Edits to a Nanobody Against Aedini Cystatin, in Questions and Answers

The target is cystatin from Aedini, possibly one domain of the full protein.

The structures and the shifts in binding described here are computed, not measured: each variant is judged by how a structure prediction model rates its interface.

Target sequence: MDGQPITGGVHPTENLNAEHHDFIKAALNETGTHAGRKYKVLRSSQQVVAGMKYTFYIVFEDDESGQEYKITAWSRPWLQDKGEALKLTFDKHEPK

Starting nanobody, numbered, like the target, sequentially along the chain shown: QVQLAESGGGLVQAGGSLRLSCAASGRTSSLYFMGWFRQAPGKERDFVAGIVVNNGNTYYADSVKGRFTITRDNYKNTLYLQMDSLKPEDTAVYYCKGLVPLRSWVNLRNVWGQGTLVTVSS

1. Q: In the starting design, Phe33 in CDR1 lies against the target's Pro77 and Trp78, and Lys97 in CDR3 forms a salt bridge with the target's Asp81. What happens with leucine in place of Phe33 and tyrosine in place of Lys97?

A: The variant underperforms in silico by a wide margin, so neither edit is kept. The model gives no pose firm enough to read new contacts from. A likely reason is that leucine lacks the aromatic ring that suits Trp78 while tyrosine lacks the positive charge that suits Asp81, though the two effects cannot be separated.

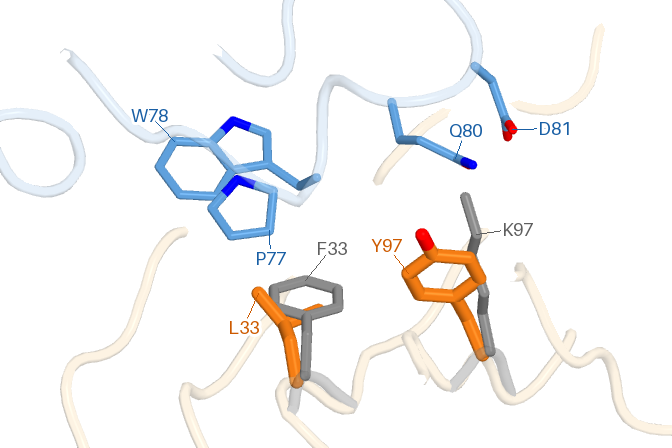
Leucine in place of Phe33 and tyrosine in place of Lys97, laid onto the earlier design's pose, with the old side chains gray, the new ones orange and target residues Pro77, Trp78, Gln80 and Asp81 blue. Throughout, dashed lines are the polar contacts of just the one model drawn; the text follows the consensus of the predictions, so the two can differ.

2. Q: Tyr32 in CDR1 hydrogen-bonds to the target's Glu19 and also touches Pro77. Leu99 in CDR3 sits on Pro77 and Gln80. What do arginine in place of Tyr32 and proline in place of Leu99 do?

A: Predicted binding is strongly impaired, and the starting design remains the best design so far. Without a dependable pose, the new contacts are unknown. Arginine's charge could in principle suit Glu19, so the loss may owe more to proline, which is smaller and more rigid than leucine; the pair does not settle it.

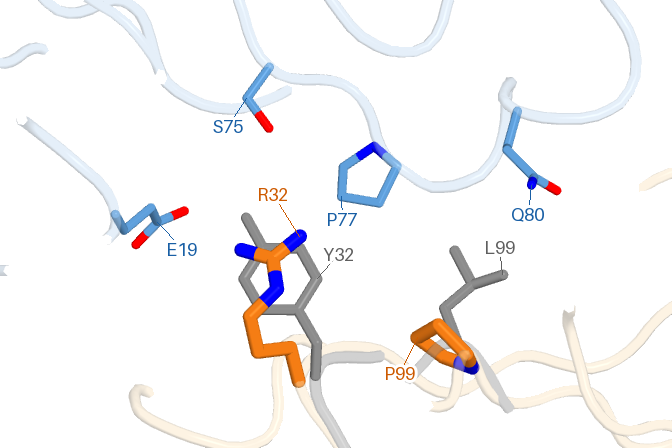
Arginine in place of Tyr32 and proline in place of Leu99, laid onto the earlier design's pose, near target residues Glu19, Ser75, Pro77 and Gln80.

3. Q: Tyr32 is edited again, this time to histidine, along with asparagine in place of Trp105. That CDR3 tryptophan covers Ala18, Glu19 and Asp22 on a target helix, and its backbone hydrogen-bonds to Asp22. How does the variant fare?

A: It is a poorer predicted binder than the best design so far, and both edits are dropped. The modelled interface is too uncertain to interpret. Asparagine is far smaller than tryptophan and probably leaves much of the helix uncovered, but histidine may contribute too.

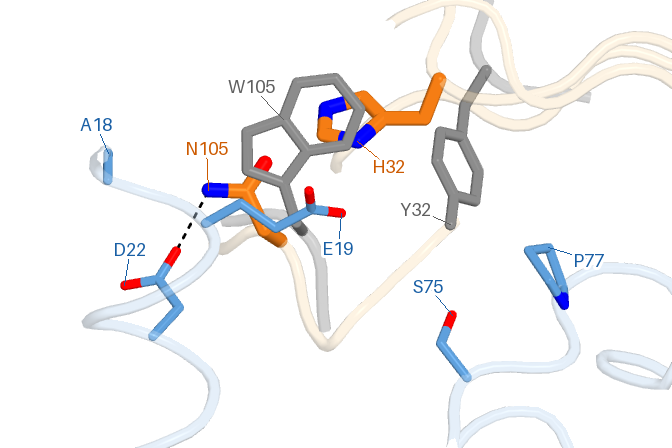
Asparagine in place of Trp105 and histidine in place of Tyr32, near target residues Ala18, Glu19, Asp22, Ser75 and Pro77.

4. Q: Two CDR3 residues change: asparagine in place of Leu99, which touches Pro77 and Gln80, and isoleucine in place of Val106, which fills a patch formed by the target's Asp22, Phe23 and Leu86. Does the exchange help?

A: No; the variant falls far behind the best design so far in silico, which stays unchanged. Again no reliable pose emerges. Isoleucine resembles valine, so polar asparagine facing Pro77 is the likelier problem, but neither edit is tested alone.

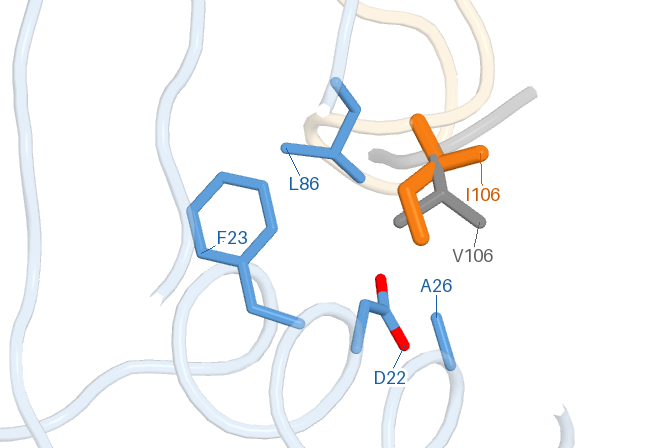
Isoleucine in place of Val106, near target residues Asp22, Phe23, Ala26 and Leu86.

5. Q: Tyr59 in CDR2 hydrogen-bonds to the backbone of the target's Gly51 and rests on Gly51 and Trp78. In CDR3, the backbone of Leu108 hydrogen-bonds to Gln80, and Asn110 hydrogen-bonds to Gln80 and Asp81. What follows from methionine in place of Tyr59, serine in place of Leu108 and histidine in place of Asn110?

A: The three together are predicted to impair binding severely, and none is carried forward. The contacts cannot be read with confidence. Methionine's side chain is a poor hydrogen-bonding partner, so the link to Gly51 is probably lost, but the other two edits may matter as much.

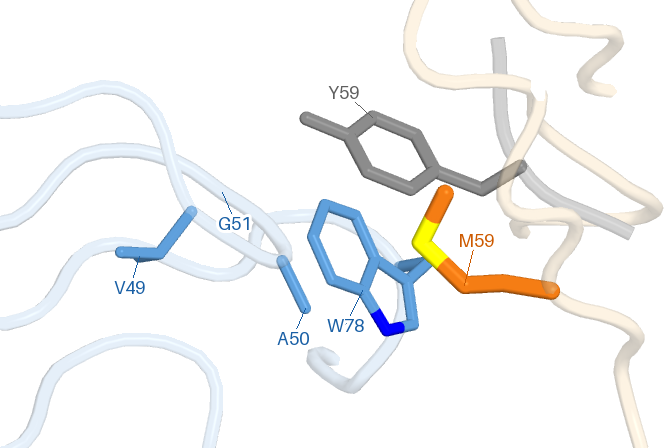
Methionine in place of Tyr59, near target residues Val49, Ala50, Gly51 and Trp78.

6. Q: Ser104 in CDR3 makes only slight contact with the target's Asp22, while Asn110 hydrogen-bonds to Gln80 and Asp81. What is the effect of tyrosine in place of Ser104 and glutamate in place of Asn110?

A: This variant is a much poorer predicted binder, and the starting design still leads. The model commits to no clear arrangement. Glutamate may bring a negative charge towards Asp81, which is also negative, but the bulk added at position 104 could be equally to blame.

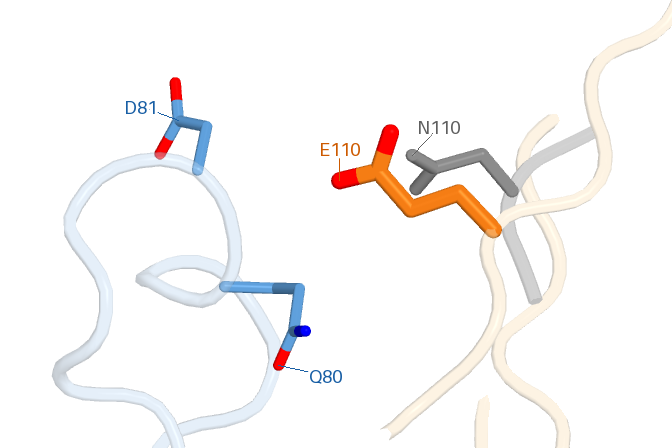
Glutamate in place of Asn110, near target residues Gln80 and Asp81.

7. Q: Asn55 in CDR2 just reaches the target's Met52. Trp105 covers Ala18, Glu19 and Asp22, with a backbone hydrogen bond to Asp22. What do glutamine in place of Asn55 and tyrosine in place of Trp105 change?

A: The variant outperforms its predecessor in silico by a large margin, and both edits are carried forward. Tyr105 keeps every listed contact of the tryptophan, and Gln55 gains a hydrogen bond to the target's Tyr54. Glutamine's longer side chain plausibly accounts for the new bond, but the gain cannot be divided between the edits.

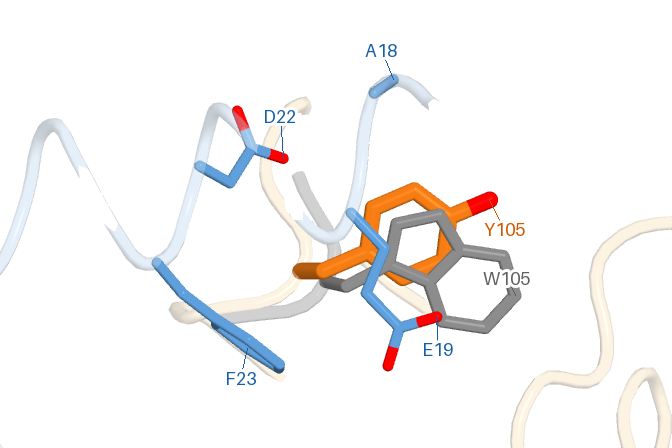
Tyrosine in place of Trp105, near target residues Ala18, Glu19, Asp22 and Phe23.

8. Q: Phe33 touches Pro77 and Trp78, and Gln55 now hydrogen-bonds to Tyr54. What if tryptophan takes the place of Phe33 while asparagine returns in place of Gln55?

A: Binding is predicted to be far weaker, so Phe33 and Gln55 stay. Trp33 still meets Pro77 and Trp78, but Asn55 loses the bond to Tyr54 and slips back to slight contact with Met52. The binder's framework residue Phe37 also loses Trp78. The shorter asparagine is one plausible cause; the tryptophan is not cleared.

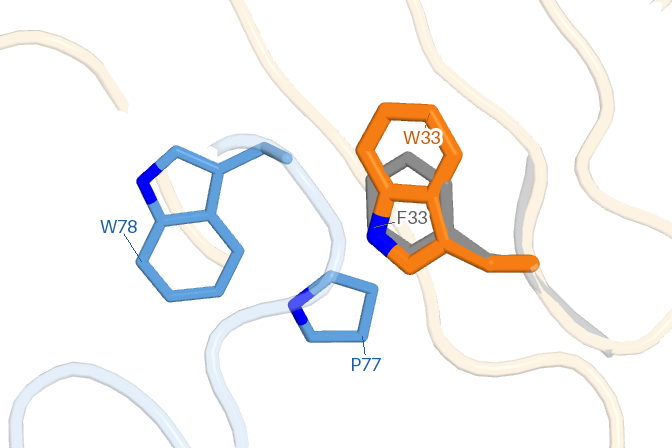
Tryptophan in place of Phe33, near target residues Pro77 and Trp78.

9. Q: Asn57 in CDR2 lightly touches the target's Val48 and Met52, and Leu99 sits on Pro77 and Gln80. Do leucine in place of Asn57 and methionine in place of Leu99 make a difference?

A: Hardly any: the variant is predicted to bind about as well as the best design so far, which is retained. Leu57 rests on Val48, and Met99 keeps both of leucine's contacts. Lys97 loses its salt bridge with Asp81, while Asn110 trades its bond to Asp81 for one to Gln80. Gains and losses may roughly cancel.

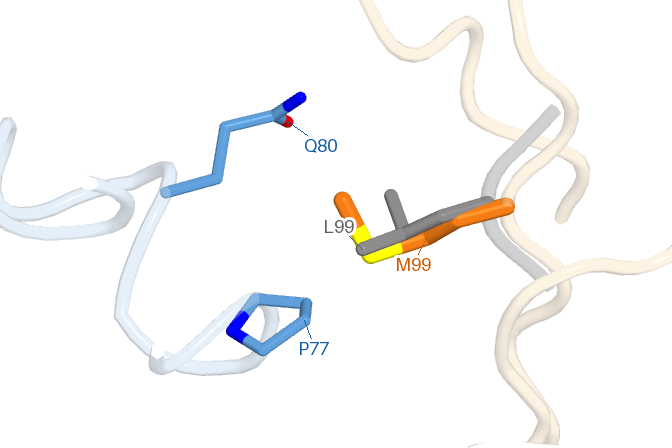
Methionine in place of Leu99, near target residues Pro77 and Gln80.

10. Q: Val106 fills the patch of Asp22, Phe23, Ala26 and Leu86, and Asn110 hydrogen-bonds to Asp81. What comes of alanine in place of Val106 and aspartate in place of Asn110?

A: The variant is a better predicted binder, and both edits join the best design so far. Yet Ala106 only skims the patch, Asp110 only brushes Gln80, and Lys97 exchanges its salt bridge with Asp81 for a hydrogen bond to Gln80. These thinner contacts do not explain the gain; alanine's small size may ease the fit.

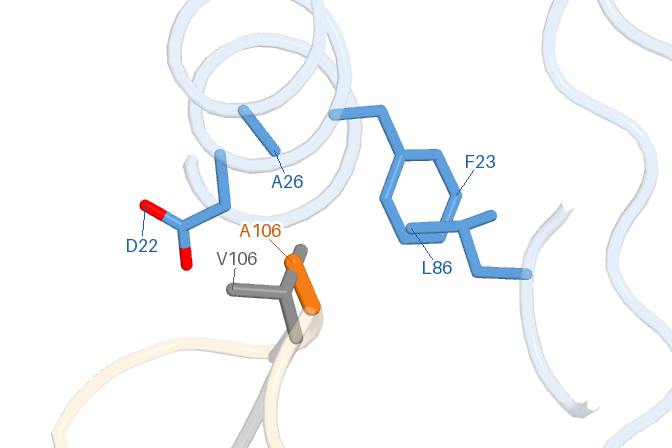
Alanine in place of Val106, near target residues Asp22, Phe23, Ala26 and Leu86.

11. Q: Leu99 covers Pro77 and Gln80, and Asp110 grazes Gln80. How does the design respond to alanine in place of Leu99 and asparagine back in place of Asp110?

A: It underperforms in silico, and Leu99 and Asp110 are retained. Asn110 regains a hydrogen bond to Asp81, but Ala99 is left with a faint touch on Gln80, and Lys97 loses its bond there. Alanine is probably too small to cover Pro77, though the second edit may also count.

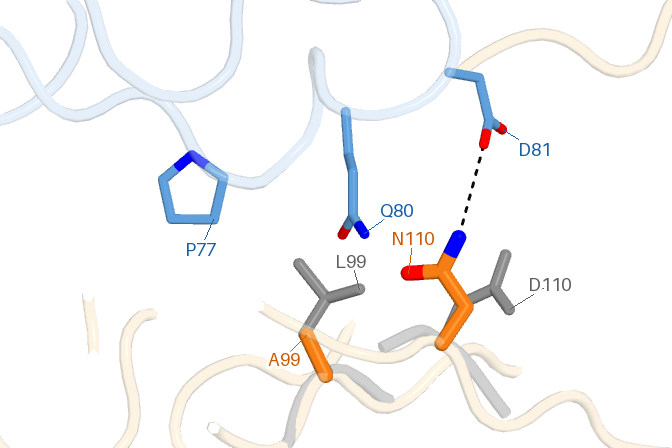
Alanine in place of Leu99 and asparagine in place of Asp110, near target residues Pro77, Gln80 and Asp81.

12. Q: Tyr59 bonds to the backbone of Gly51 and lies on Trp78, while Tyr105 covers Ala18, Glu19 and Asp22. What do histidine in place of Tyr59 and lysine in place of Tyr105 do?

A: Together they are predicted to impair binding, and both tyrosines stay. His59 keeps Trp78 but not Gly51. Lys105 keeps Glu19 and the backbone bond to Asp22, but not the broader cover. Lysine's charge suits this acidic helix, so the lost aromatic contact seems to cost more than the charge returns.

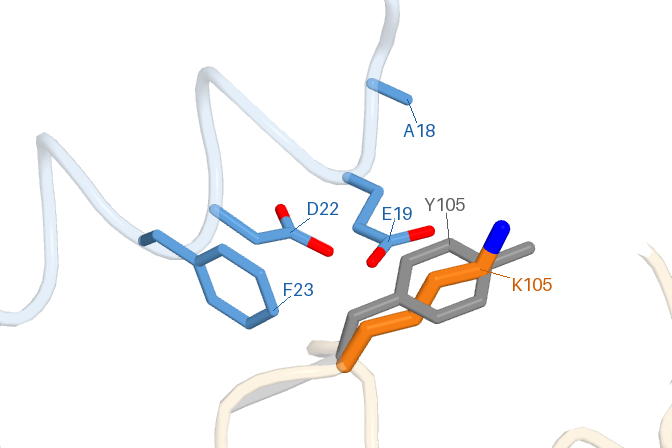
Lysine in place of Tyr105, near target residues Ala18, Glu19, Asp22 and Phe23.

13. Q: Asn57 lightly touches Pro5, Val48 and Met52, and Ser104 lightly touches Asp22. Do tyrosine in place of Asn57 and alanine in place of Ser104 improve matters?

A: They do not; this is a poorer predicted binder, and the best design so far stands. Tyr57 gains firmer contact with Val48 and Met52, and Ala104 with Asp22. The contacts therefore offer no explanation for the decline.

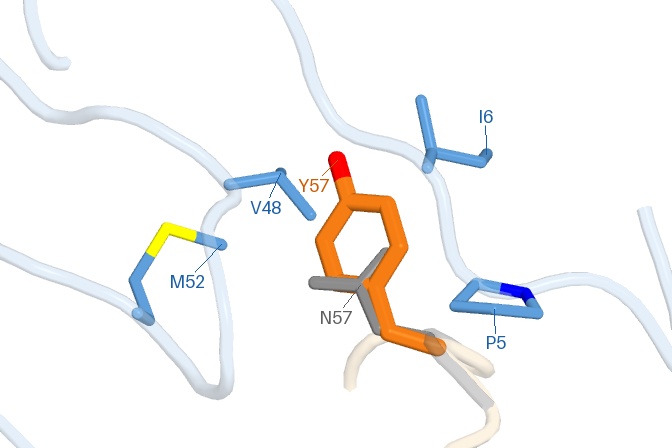
Tyrosine in place of Asn57, near target residues Pro5, Ile6, Val48 and Met52.

14. Q: Three CDR3 edits come together: isoleucine in place of Leu99, on Pro77 and Gln80; phenylalanine in place of Tyr105, on the Ala18, Glu19 and Asp22 helix; and methionine in place of Ala106, beside Asp22, Phe23, Ala26 and Leu86. What is the result?

A: A large predicted loss, with all three edits set aside. Met106 does fill its patch, but Ile99 keeps only Pro77, Phe105 keeps Glu19 and the backbone bond to Asp22, and Lys97 loses Gln80. Phenylalanine lacks tyrosine's hydroxyl, which may matter beside acidic residues, though no edit is isolated.

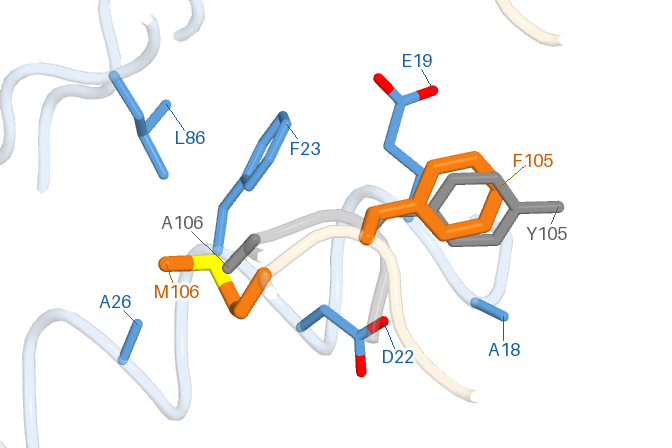
Phenylalanine in place of Tyr105 and methionine in place of Ala106, near target residues Ala18, Glu19, Asp22, Phe23, Ala26 and Leu86.

15. Q: Tyr32 bonds to Glu19 and touches Pro77, Tyr105 covers the helix, and Arg109 in CDR3 grazes Gln80. What do arginine in place of Tyr32, serine in place of Tyr105 and tyrosine in place of Arg109 bring?

A: The variant trails the best design so far by a wide margin in silico, and nothing is kept. The prediction yields no pose worth interpreting. Serine is too small to replace tyrosine's cover over the helix, which probably hurts, alongside whatever the other edits do.

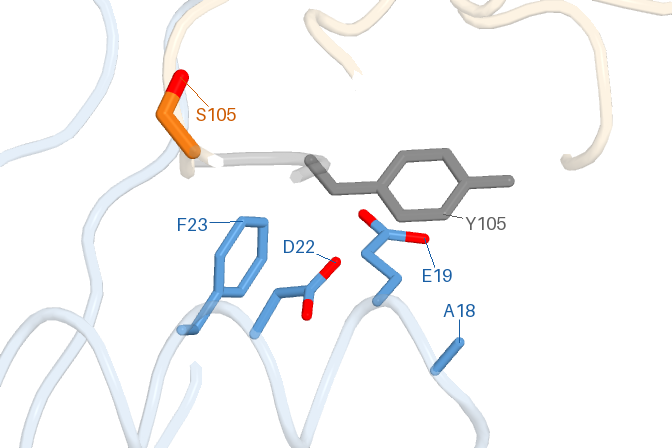
Serine in place of Tyr105, laid onto the earlier design's pose, near target residues Ala18, Glu19, Asp22 and Phe23.

16. Q: Tyr59 bonds to Gly51's backbone, Ala106 skims its patch, and the backbone of Leu108 bonds to Gln80. What follows from phenylalanine in place of Tyr59, serine in place of Ala106 and asparagine in place of Leu108?

A: Predicted binding drops sharply, and the three edits are discarded. Phe59 touches Pro5, Val48, Gly51 and Trp78 but loses the hydrogen bond. Ser106 and Asn108 keep the old contacts. Lys97 regains its salt bridge with Asp81, yet the binder's Asp110 now sits near that same negative charge. The lost bond and this repulsion are both plausible causes.

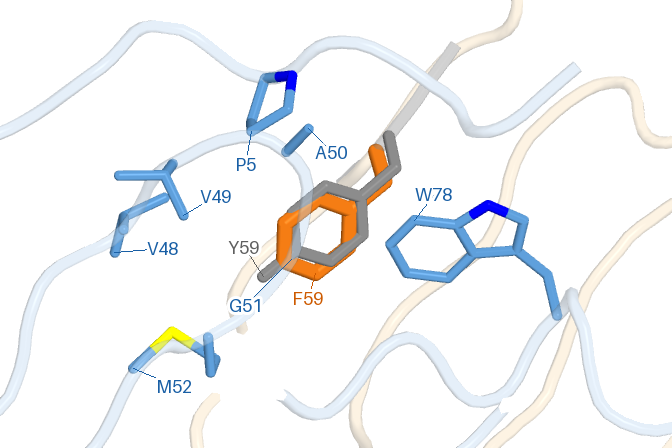
Phenylalanine in place of Tyr59, near target residues Pro5, Val48, Val49, Ala50, Gly51, Met52 and Trp78.

17. Q: Phe33 meets Pro77 and Trp78, Tyr59 bonds to Gly51's backbone and rests on Gly51 and Trp78, and Asp110 brushes Gln80. What if tryptophan replaces Phe33, aspartate replaces Tyr59 and serine replaces Asp110?

A: The trio is predicted to improve binding, and all three edits are carried forward. Trp33 keeps both contacts, Asp59 keeps the bond to Gly51 and touches Trp78, and Ser110 still brushes Gln80. Tyr32 loses Pro77, and the binder's Asn54 loses a bond to Glu19. Removing the negative charge near Asp81 may help, but credit cannot be assigned to one edit.

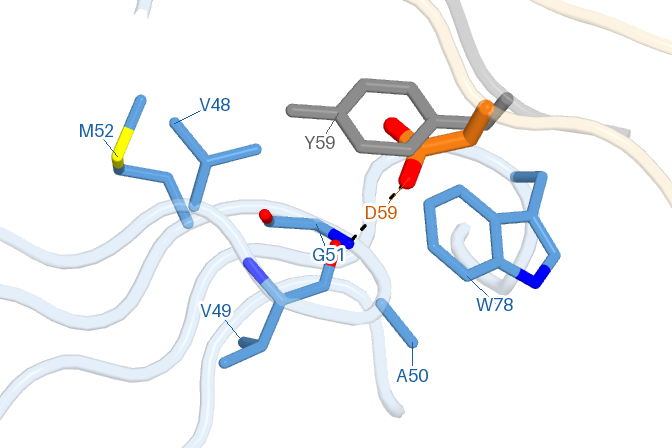
Aspartate in place of Tyr59, near target residues Val48, Val49, Ala50, Gly51, Met52 and Trp78.

18. Q: Asp59 bonds to Gly51's backbone and touches Trp78, and Ala106 skims Asp22, Phe23, Ala26 and Leu86. How do asparagine in place of Asp59 and arginine in place of Ala106 perform?

A: The variant is a poorer predicted binder, so Asp59 and Ala106 remain. Arg106 gains a salt bridge with Glu30, a hydrogen bond to Leu86's backbone and contact with Ala26 and Leu88. Asn59, however, keeps Trp78 but loses Gly51. That loss may outweigh the new contacts, though arginine's bulk could also disturb the fit.

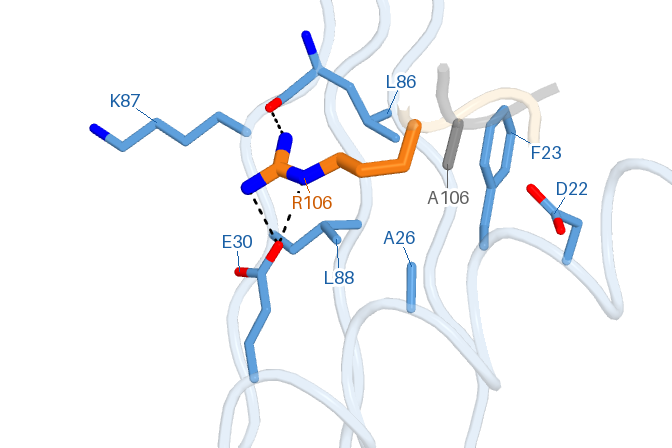
Arginine in place of Ala106, near target residues Asp22, Phe23, Ala26, Glu30, Leu86, Lys87 and Leu88.

The best design overall is the variant from question 17, predicted to be a far better binder than the start. It carries Trp33, Gln55, Asp59, Tyr105, Ala106 and Ser110.

Final nanobody sequence: QVQLAESGGGLVQAGGSLRLSCAASGRTSSLYWMGWFRQAPGKERDFVAGIVVNQGNTDYADSVKGRFTITRDNYKNTLYLQMDSLKPEDTAVYYCKGLVPLRSYANLRSVWGQGTLVTVSS

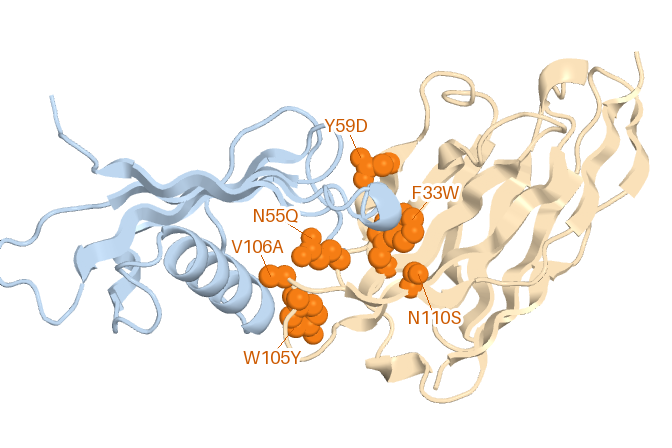
The whole final complex, with the target pale blue, the binder pale orange and the side chains that differ from the start shown as orange spheres.

Q: What does this target want from a binder?

A: The predictions favor an aromatic residue at position 33 against Pro77 and Trp78; tryptophan appears in both a losing and a winning variant, so its partners matter. At 59, they favor a side chain that bonds to Gly51's backbone: tyrosine and aspartate do, while histidine, phenylalanine and asparagine lose the bond in poorer variants. Tyrosine is favored at 105, over the acidic helix; asparagine, lysine, phenylalanine and serine all appear in losing variants.

Leucine suits 99, with methionine about equal, while proline, asparagine, alanine and isoleucine are best avoided. Tyrosine at 32, lysine at 97 near Asp81 and Gln80, and glutamine at 55 for Tyr54 are also worth keeping. At 106, small alanine does best, and added contact from methionine or arginine brings no predicted gain. At 110, serine and aspartate both appear in improved designs, so a negative charge near Asp81 is a caution, not a rule. Most edits were tested in company, so these lessons are tentative, and more contact does not always mean better predicted binding.